# Designing a minibinder against phage tail protein I

The target is phage tail protein I from an Acidobacteriota bacterium.

Target sequence: MSTELDRLYRGPDPGELPFGGVGTIILDAVCREPAPEVLERVRSVLSVVATKTRSTWPSDTEWQELLPPWFSAKLRVYTQAESDEIMARRRRKGWFEIPWDYGSWLDGIKERVWQWWRADIDGPYLRIELALESWPYSVGALEYLIKAAGARTVSVKE

Starting binder: MDEIEIRFYIAYRIIKLLRKLKGTKEELDEFMKKVMKIFGLDGFKSASELIDFMNRFRRILRRYLR

Modelled complex:
Amino acid sequence: MSTELDRLYRGPDPGELPFGGVGTIILDAVCREPAPEVLERVRSVLSVVATKTRSTWPSDTEWQELLPPWFSAKLRVYTQAESDEIMARRRRKGWFEIPWDYGSWLDGIKERVWQWWRADIDGPYLRIELALESWPYSVGALEYLIKAAGARTVSVKE
Amino acid sequence: MDEIEIRFYIAYRIIKLLRKLKGTKEELDEFMKKVMKIFGLDGFKSASELIDFMNRFRRILRRYLR
């Protein structure tokens, strides 16, 4: 069985099937920036993630040195006052999108139930296939990374 | 913390526990949709969408719940 780190760059071994029995999902990104550059940026983050396990997971402080600055700059550390305001706004307007909190993004990636399988590029389109470990899946943190890397849209196909 | 935020958190916890249970995808999805409706969270299209949303707010809620 190939490792996730191997698959990030070389895909699975010839004939290798996704593990699990839960199946795969596809993320289709329409890239605003050149698709190879978007993919390289995504890989620069996920190659670090793929070397860590839940038992070896770095602290939030240690992650500051591990994440590329281009990506960590797109994450927020919300204060208590900001958190209170977000919750008050939720009461008036319902739930809404906000930039991912730094720790929330790390938690989401740590507890992901997917692993990278392969990627393909066709012009401005970047297709990422994920093997699922469990159901329901959670890909929001990955979608945010892909958009931060230069994708205009990301859609999920099951 | 008000009642809606508590219900959101409990529904999220129930759904994550369901990842550990045996069942077809269709059976679990149907049950999770019922849970989401009971807690007033059926504005989300799926349990996956709810989990993604909760993950985005996880540390905000943790700070708020203190």

Every structure and binding effect described here is inferred by computation, not observed in an experiment.

## Along the third helix

The first design changes binder alanine 47 to leucine, serine 48 to isoleucine and tyrosine 64 to phenylalanine, all in helix 3. Ala47 touches target Pro136, Ser48 hydrogen-bonds to target Tyr137's backbone, and Tyr64 to target Arg91. The predicted outcome is a decline in binding. Leu47 and Ile48 lie against the target's Trp135–Tyr137 loop, but Phe64 loses steady contact. Removing two hydrogen-bonding hydroxyls may cost more than the added packing repays.

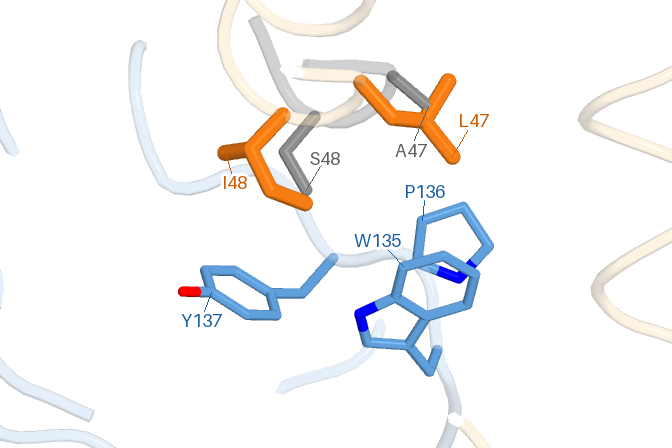
Serine 48 to isoleucine and alanine 47 to leucine beside target Trp135, Pro136 and Tyr137, with old side chains gray, new ones orange and the target blue. Only one of the repeated predictions is pictured each time, with dashes for its possible hydrogen bonds; the text follows the consensus of the predictions, so the two can differ.

Next come arginine 56 to histidine, phenylalanine 57 to tyrosine and arginine 58 to tyrosine. The arginines form salt bridges with target Glu97, Asp107 and Glu111, while Phe57 meets target Ile86, Trp95 and Ile98. In predicted binding, this design is on par with the incumbent, the best so far, which stays. The bridges vanish, but Tyr57 hydrogen-bonds to target Phe96's backbone, perhaps compensating.

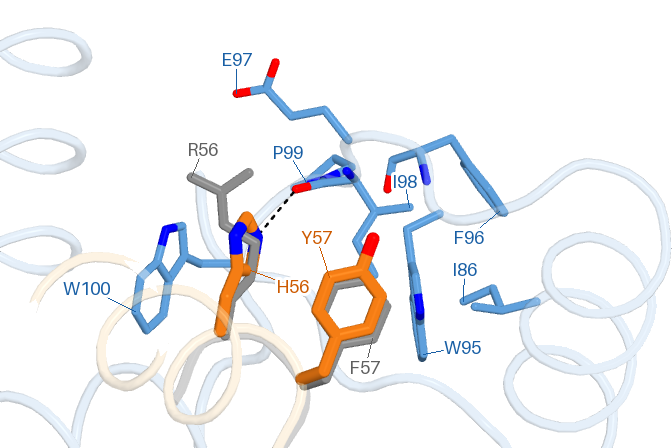
Phenylalanine 57 to tyrosine and arginine 56 to histidine beside target Ile86 and Trp95 through Trp100.

## Around the target's Pro136 loop

Three edits follow: aspartate 2 to tyrosine, arginine 19 to methionine and aspartate 52 to leucine. Near the binder's N-terminus, Asp2 pairs with target Arg90 and Arg91. Arg19 in helix 1 hydrogen-bonds to target Pro136's backbone, and Asp52 to target Ser138, Val139 and Gly140. Upon these edits, the complex is predicted to form far less readily. All those polar links disappear, and Leu52 lies against target Trp95 instead. Hydrophobic side chains probably leave the former partners unsatisfied.

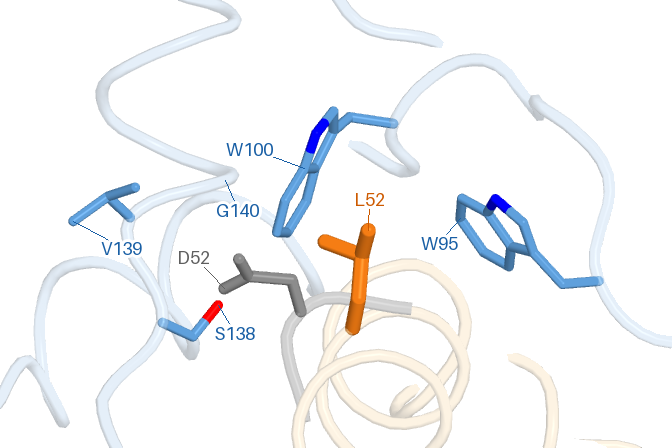
Aspartate 52 to leucine with target Trp95, Trp100 and Ser138 through Gly140.

Again from the start, arginine 19 goes to glutamine, asparagine 55 to isoleucine and tyrosine 64 to serine. Arg19 touches target Val113 and Pro136, Asn55 meets target Trp100 and Ser138, and Tyr64 rests on target Asp84 and Met87. Think of the trio as a predicted upgrade to binding; all three carry forward. Gln19 keeps the Pro136 hydrogen bond and adds one from its backbone to target Ser134. Ile55 spreads across target Trp100, Ser104, Asp107 and Gly108, while Ser64 retains Met87. Snugger packing may help, though no edit is tested alone.

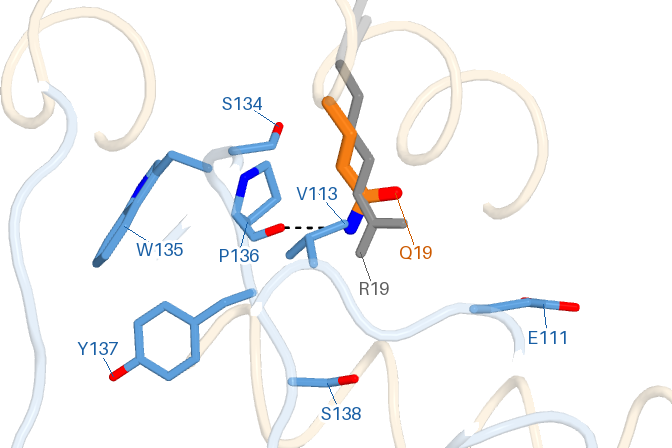
Arginine 19 to glutamine near target Glu111, Val113 and Ser134 through Ser138.

## Between the two tryptophan loops

The next edits are arginine 56 to glycine, arginine 62 to lysine and arginine 63 to valine. Arg56 lines the target's Glu97–Trp100 stretch, Arg62 has no steady partner, and Arg63 hydrogen-bonds to target Tyr78 and Gln80. The binder is expected to bind about as before, so the incumbent stands. Gly56 only grazes its neighbors, while Val63 nestles against target Gln80 and Ser83. These arginines appear dispensable.

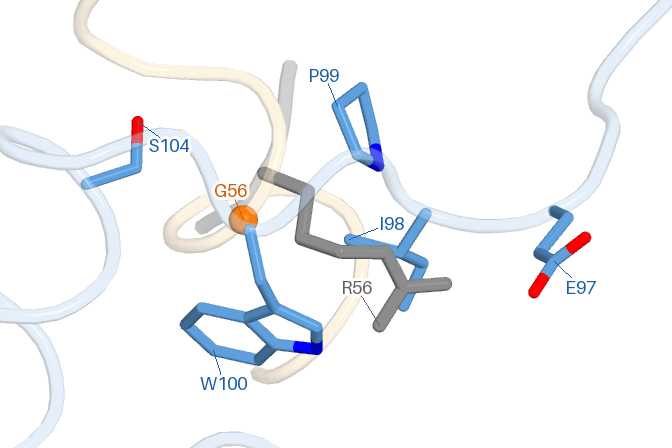
Arginine 56 to glycine beside target Glu97 through Trp100 and Ser104.

Helix 1 now takes isoleucine 4 to tryptophan, tyrosine 12 to phenylalanine and glutamine 19 to valine. Ile4 touches target Trp95, Tyr12 hydrogen-bonds to target Glu111, and Gln19 holds the Pro136 loop. The computed result is a decline in binding. Trp4 meets target Arg90 instead, Phe12 loses contact, and Val19 merely brushes the loop. Valine is probably too short and nonpolar to replace glutamine.

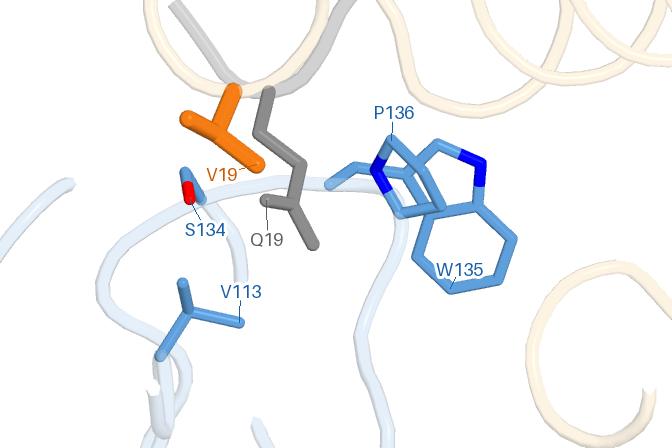
Glutamine 19 to valine near target Val113, Ser134, Trp135 and Pro136.

## The target's Met87 helix and the opposite flank

Leucine 28 to methionine, isoleucine 60 to proline and leucine 61 to histidine come together. Leu28 in helix 2 touches target Trp135, Ile60 sits among target Tyr78, Ser83, Ile86 and Met87, and Leu61 meets Met87. Predicted binding is level with the incumbent, which remains. Met28 keeps Trp135, while Pro60 and His61 touch only Met87. Proline usually disrupts helices, and the contacts don't explain this tolerance.

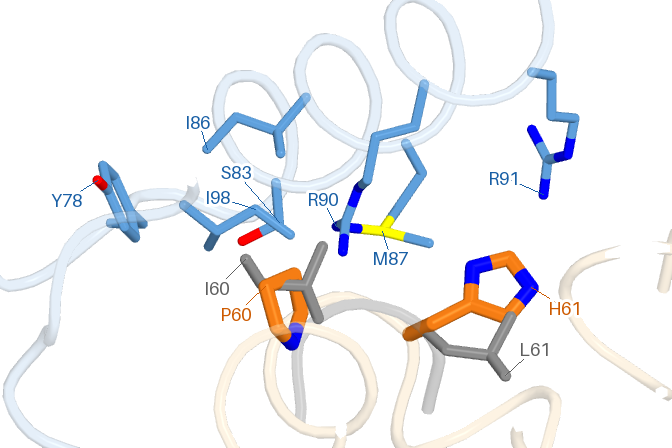
Isoleucine 60 to proline and leucine 61 to histidine near target Tyr78, Ser83, Ile86 and Met87.

Another design combines aspartate 2 to asparagine, aspartate 29 to phenylalanine and isoleucine 51 to threonine. Asp2 pairs with target Arg90, Asp29 touches target Trp135, and Ile51 covers target Pro136 and Ser138. With these edits, the modelled complex forms far less readily. Phe29 keeps Trp135, but Asn2 loses the salt bridge and Thr51 loses Pro136. Both the lost charge and the smaller hydrophobic surface could contribute.

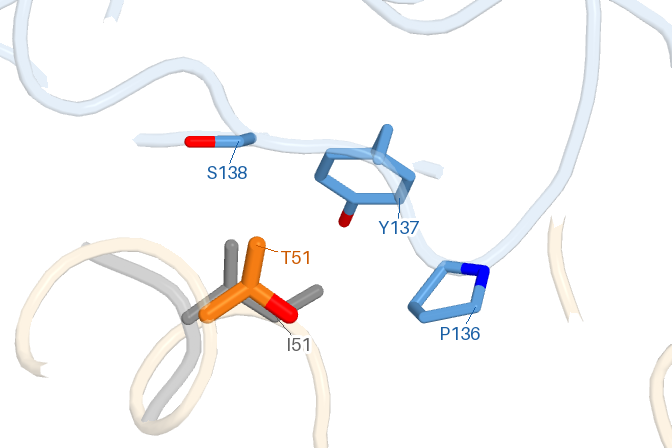
Isoleucine 51 to threonine beside target Pro136, Tyr137 and Ser138.

## Target Trp95 and its surroundings

Now phenylalanine 8 goes to tryptophan, aspartate 42 to glutamate and arginine 66 to glutamine. Phe8 rests on target Trp95; the other two occupy loops without steady target contact. Consider this a predicted upgrade, with all three edits entering the incumbent. Trp8 reaches target Arg90 as well as Trp95, and binder Ile15 and Met32 settle against target Pro136. The broader ring is a plausible cause, since indoles pair well with arginine, but its effect isn't isolated.

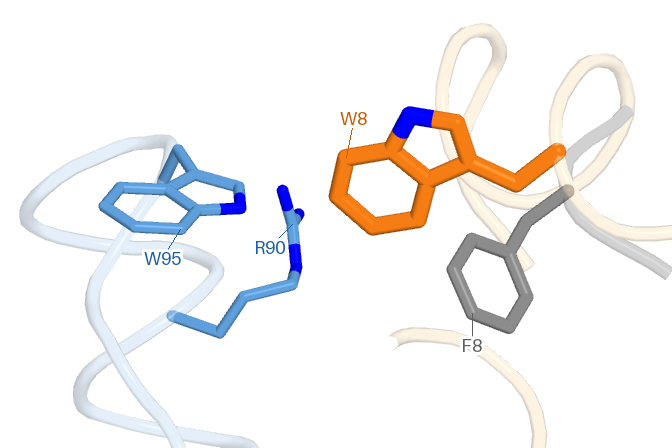
Phenylalanine 8 to tryptophan with target Arg90 and Trp95.

Helix 3 receives isoleucine 51 to phenylalanine, phenylalanine 53 to methionine and arginine 56 to lysine. These positions touch the target at Pro136 and Ser138, at Trp95, and at Ile98 through Trp100, respectively. The binder is predicted to bind worse. Met53 keeps Trp95 and Lys56 bridges to target Glu97, but Phe51 trades Pro136 for Tyr137. Binder Gln19 and Met32 also stop packing against that proline, suggesting a loosened grip.

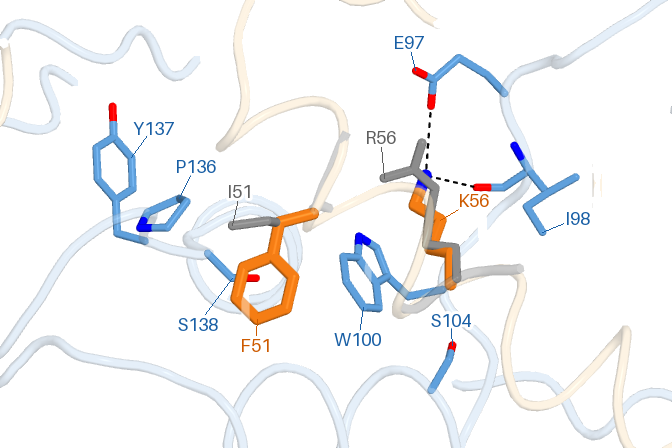
Arginine 56 to lysine and isoleucine 51 to phenylalanine near target Glu97, Ile98, Trp100 and Pro136 through Ser138.

## Along the target's Gln80–Met87 face

The following edits are leucine 28 to serine, phenylalanine 53 to tyrosine and arginine 63 to lysine. Leu28 touches target Trp135, Phe53 target Trp95, and Arg63 target Gln80 and Ser83. The predicted outcome is essentially no change, and the incumbent holds. Ser28 still meets Trp135, while Tyr53 and Lys63 hydrogen-bond to the target backbone at Phe96 and Tyr78. These positions seem accommodating.

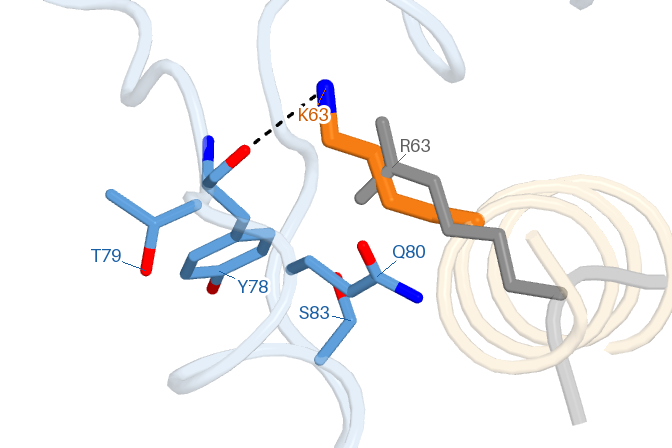
Arginine 63 to lysine beside target Tyr78, Thr79, Gln80 and Ser83.

Phenylalanine 53 to tyrosine returns, alongside serine 48 to glutamate and isoleucine 60 to threonine. Phe53 touches target Trp95, Ser48 bonds to target Tyr137's backbone, and Ile60 spans target Tyr78 and the Met87 helix. In modelled binding, this design is inferior to the incumbent. Tyr53 hydrogen-bonds to target Arg90, Thr60 loses Tyr78, and Glu48 forfeits the backbone bond. Since Pro60 shed more packing without penalty, position 48 is the likelier suspect.

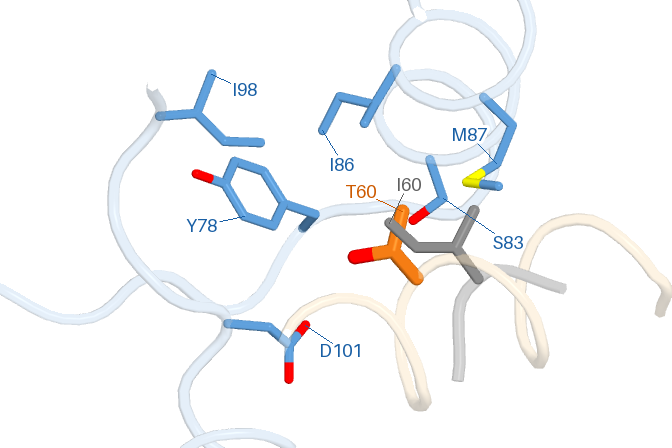
Isoleucine 60 to threonine among target Tyr78, Ser83, Ile86, Met87, Ile98 and Asp101.

Next are aspartate 29 to leucine, phenylalanine 57 to tyrosine and serine 64 to isoleucine. Asp29 hydrogen-bonds to target Trp135, Phe57 touches target Met87, Arg90 and Ile98, and Ser64 meets Met87. After these edits, the complex is expected to form far less readily. Tyr57 and Ile64 gain contacts, but Leu29 loses the target altogether. Tyr57 was tolerated earlier, which points tentatively to the lost aspartate or the bulkier residue 64.

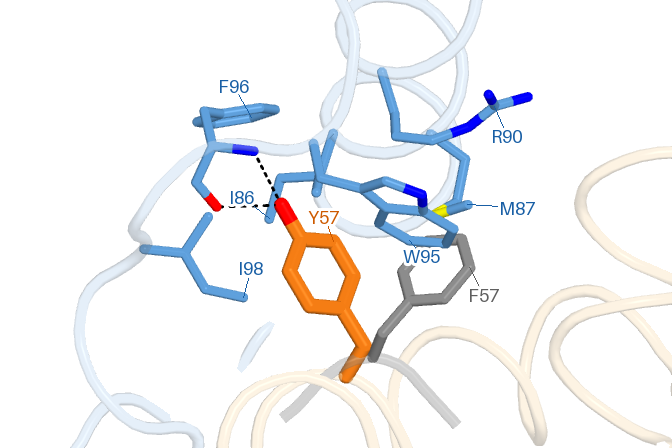
Phenylalanine 57 to tyrosine with target Ile86, Met87, Arg90, Trp95, Phe96 and Ile98.

This design makes tryptophan 8 to threonine, lysine 25 to tryptophan and isoleucine 60 to tryptophan. Trp8 covers target Arg90 and Trp95, Lys25 touches target Val22 and Trp135, and Ile60 lies against the Met87 helix. Read it as a large predicted downgrade. Thr8 loses Arg90, Trp25 swaps Val22 for target Glu158, and Trp60 additionally reaches target Ile98. The new rings may crowd their sites, though contacts alone don't explain so steep a fall.

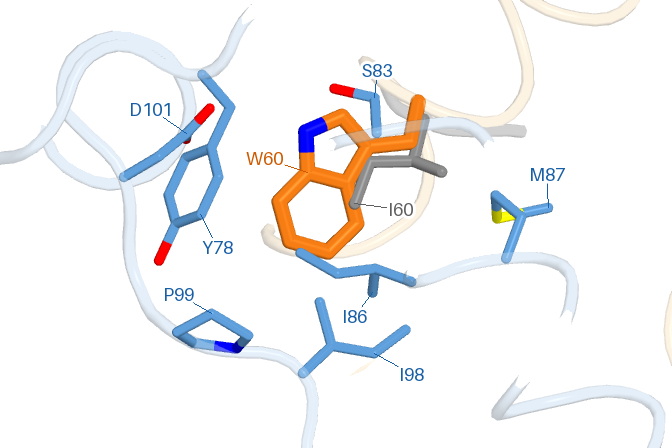
Isoleucine 60 to tryptophan among target Tyr78, Ser83, Ile86, Met87, Ile98, Pro99 and Asp101.

## The acidic patch at target Asp107

Then come tryptophan 8 to methionine, leucine 28 to methionine and isoleucine 55 to tyrosine. On the target, Trp8 touches Arg90 and Trp95, Leu28 touches Trp135, and Ile55 extends from Trp100 to Gly108. The binder is predicted to bind much the same, leaving the incumbent in place. Met8 keeps only Trp95, Met28 keeps Trp135, and Tyr55 reaches target Glu111. Position 8 apparently can spare its Arg90 contact.

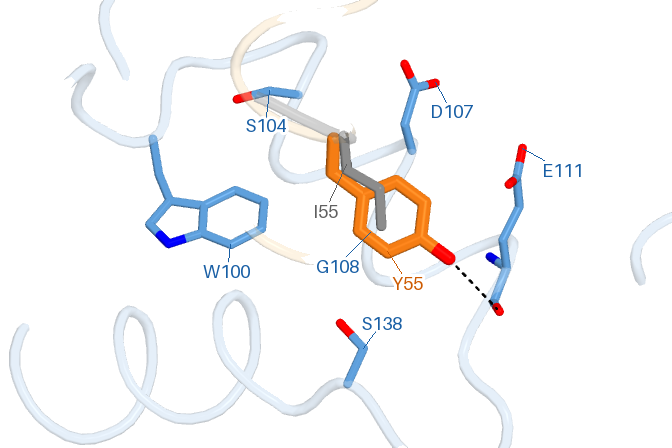
Isoleucine 55 to tyrosine near target Trp100, Ser104, Asp107, Gly108, Glu111 and Ser138.

Tryptophan 8 to leucine is joined by phenylalanine 53 to tyrosine and arginine 58 to lysine. Both aromatics touch target Trp95, and Arg58 pairs with target Asp107 and Glu111. The computed outcome is no real change, so the incumbent stays. Leu8 and Tyr53 keep Trp95, and Lys58 keeps both salt bridges. Preserved chemistry probably explains the tie.

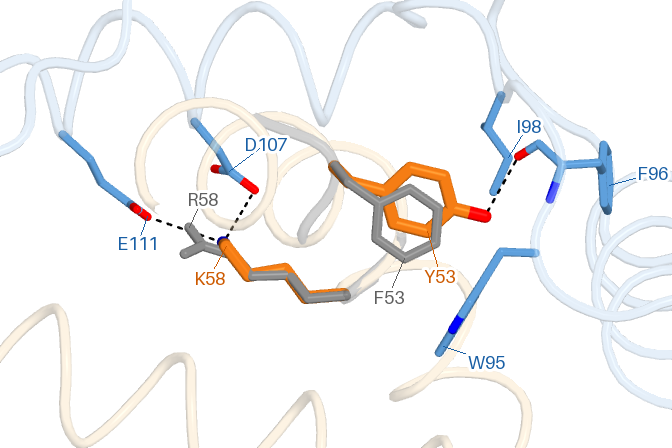
Phenylalanine 53 to tyrosine and arginine 58 to lysine with target Trp95, Phe96, Ile98, Asp107 and Glu111.

Aspartate 2 to tyrosine accompanies methionine 32 to tyrosine and arginine 59 to glutamine. Asp2 pairs with target Arg90, Met32 touches target Pro136, and Arg59 bridges target Asp60 and Asp107. For predicted binding, this design falls below the incumbent. Tyr2 meets target Met87 and Arg91, and Tyr32 adds target Trp135, but Gln59 scarcely reaches Asp107. The packing probably cannot repay the lost salt bridges.

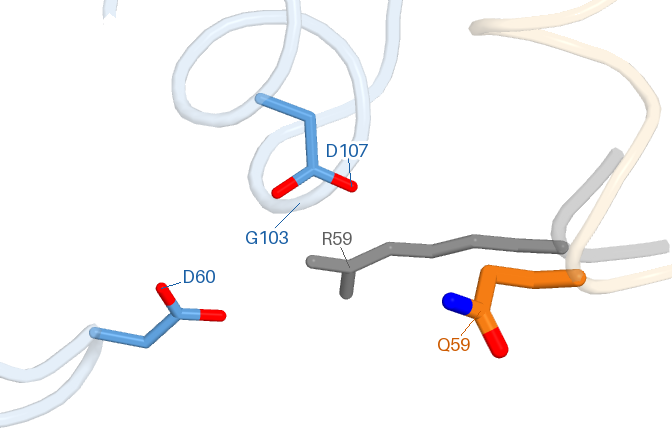
Arginine 59 to glutamine near target Asp60, Gly103 and Asp107.

## What this target wants

The best design carries Trp8, Gln19, Glu42, Ile55, Ser64 and Gln66. It is predicted to bind far better than the start, with a confidently modelled interface.

Final binder: MDEIEIRWYIAYRIIKLLQKLKGTKEELDEFMKKVMKIFGLEGFKSASELIDFMIRFRRILRRSLQ

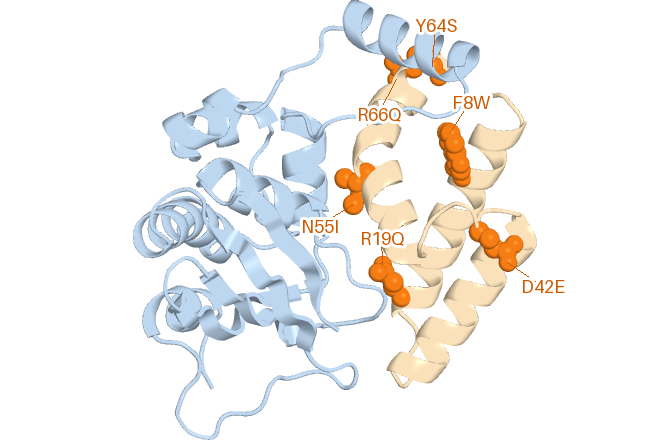
The final complex, with the target pale blue, the binder pale orange and side chains that differ from the start as orange spheres.

Because edits came in groups, advice on single positions is inference. The predictions favor hydrophobic packing along helix 3: Ile51 on target Pro136, isoleucine or tyrosine at 55 on target Trp100, and aromatics at 53 and 57 near target Trp95 and Ile98. Binder position 8 suits tryptophan, with methionine or leucine comparable.

They also favor polar anchors. Binder Gln19, Asp29, Ser48 and Asp52 hydrogen-bond to the target's Ser134–Gly140 stretch, Asp2 pairs with target Arg90, and Arg59 with target Asp60 and Asp107. Binder positions 28, 56, 58 and 63 look more forgiving.

The predictions disfavor trading those anchors for hydrophobic bulk, replacing Ile51, adding tryptophans at 25 and 60, or putting a large nonpolar residue at 64. Extra packing seems useful mainly when the surrounding hydrogen bonds and charge pairs survive.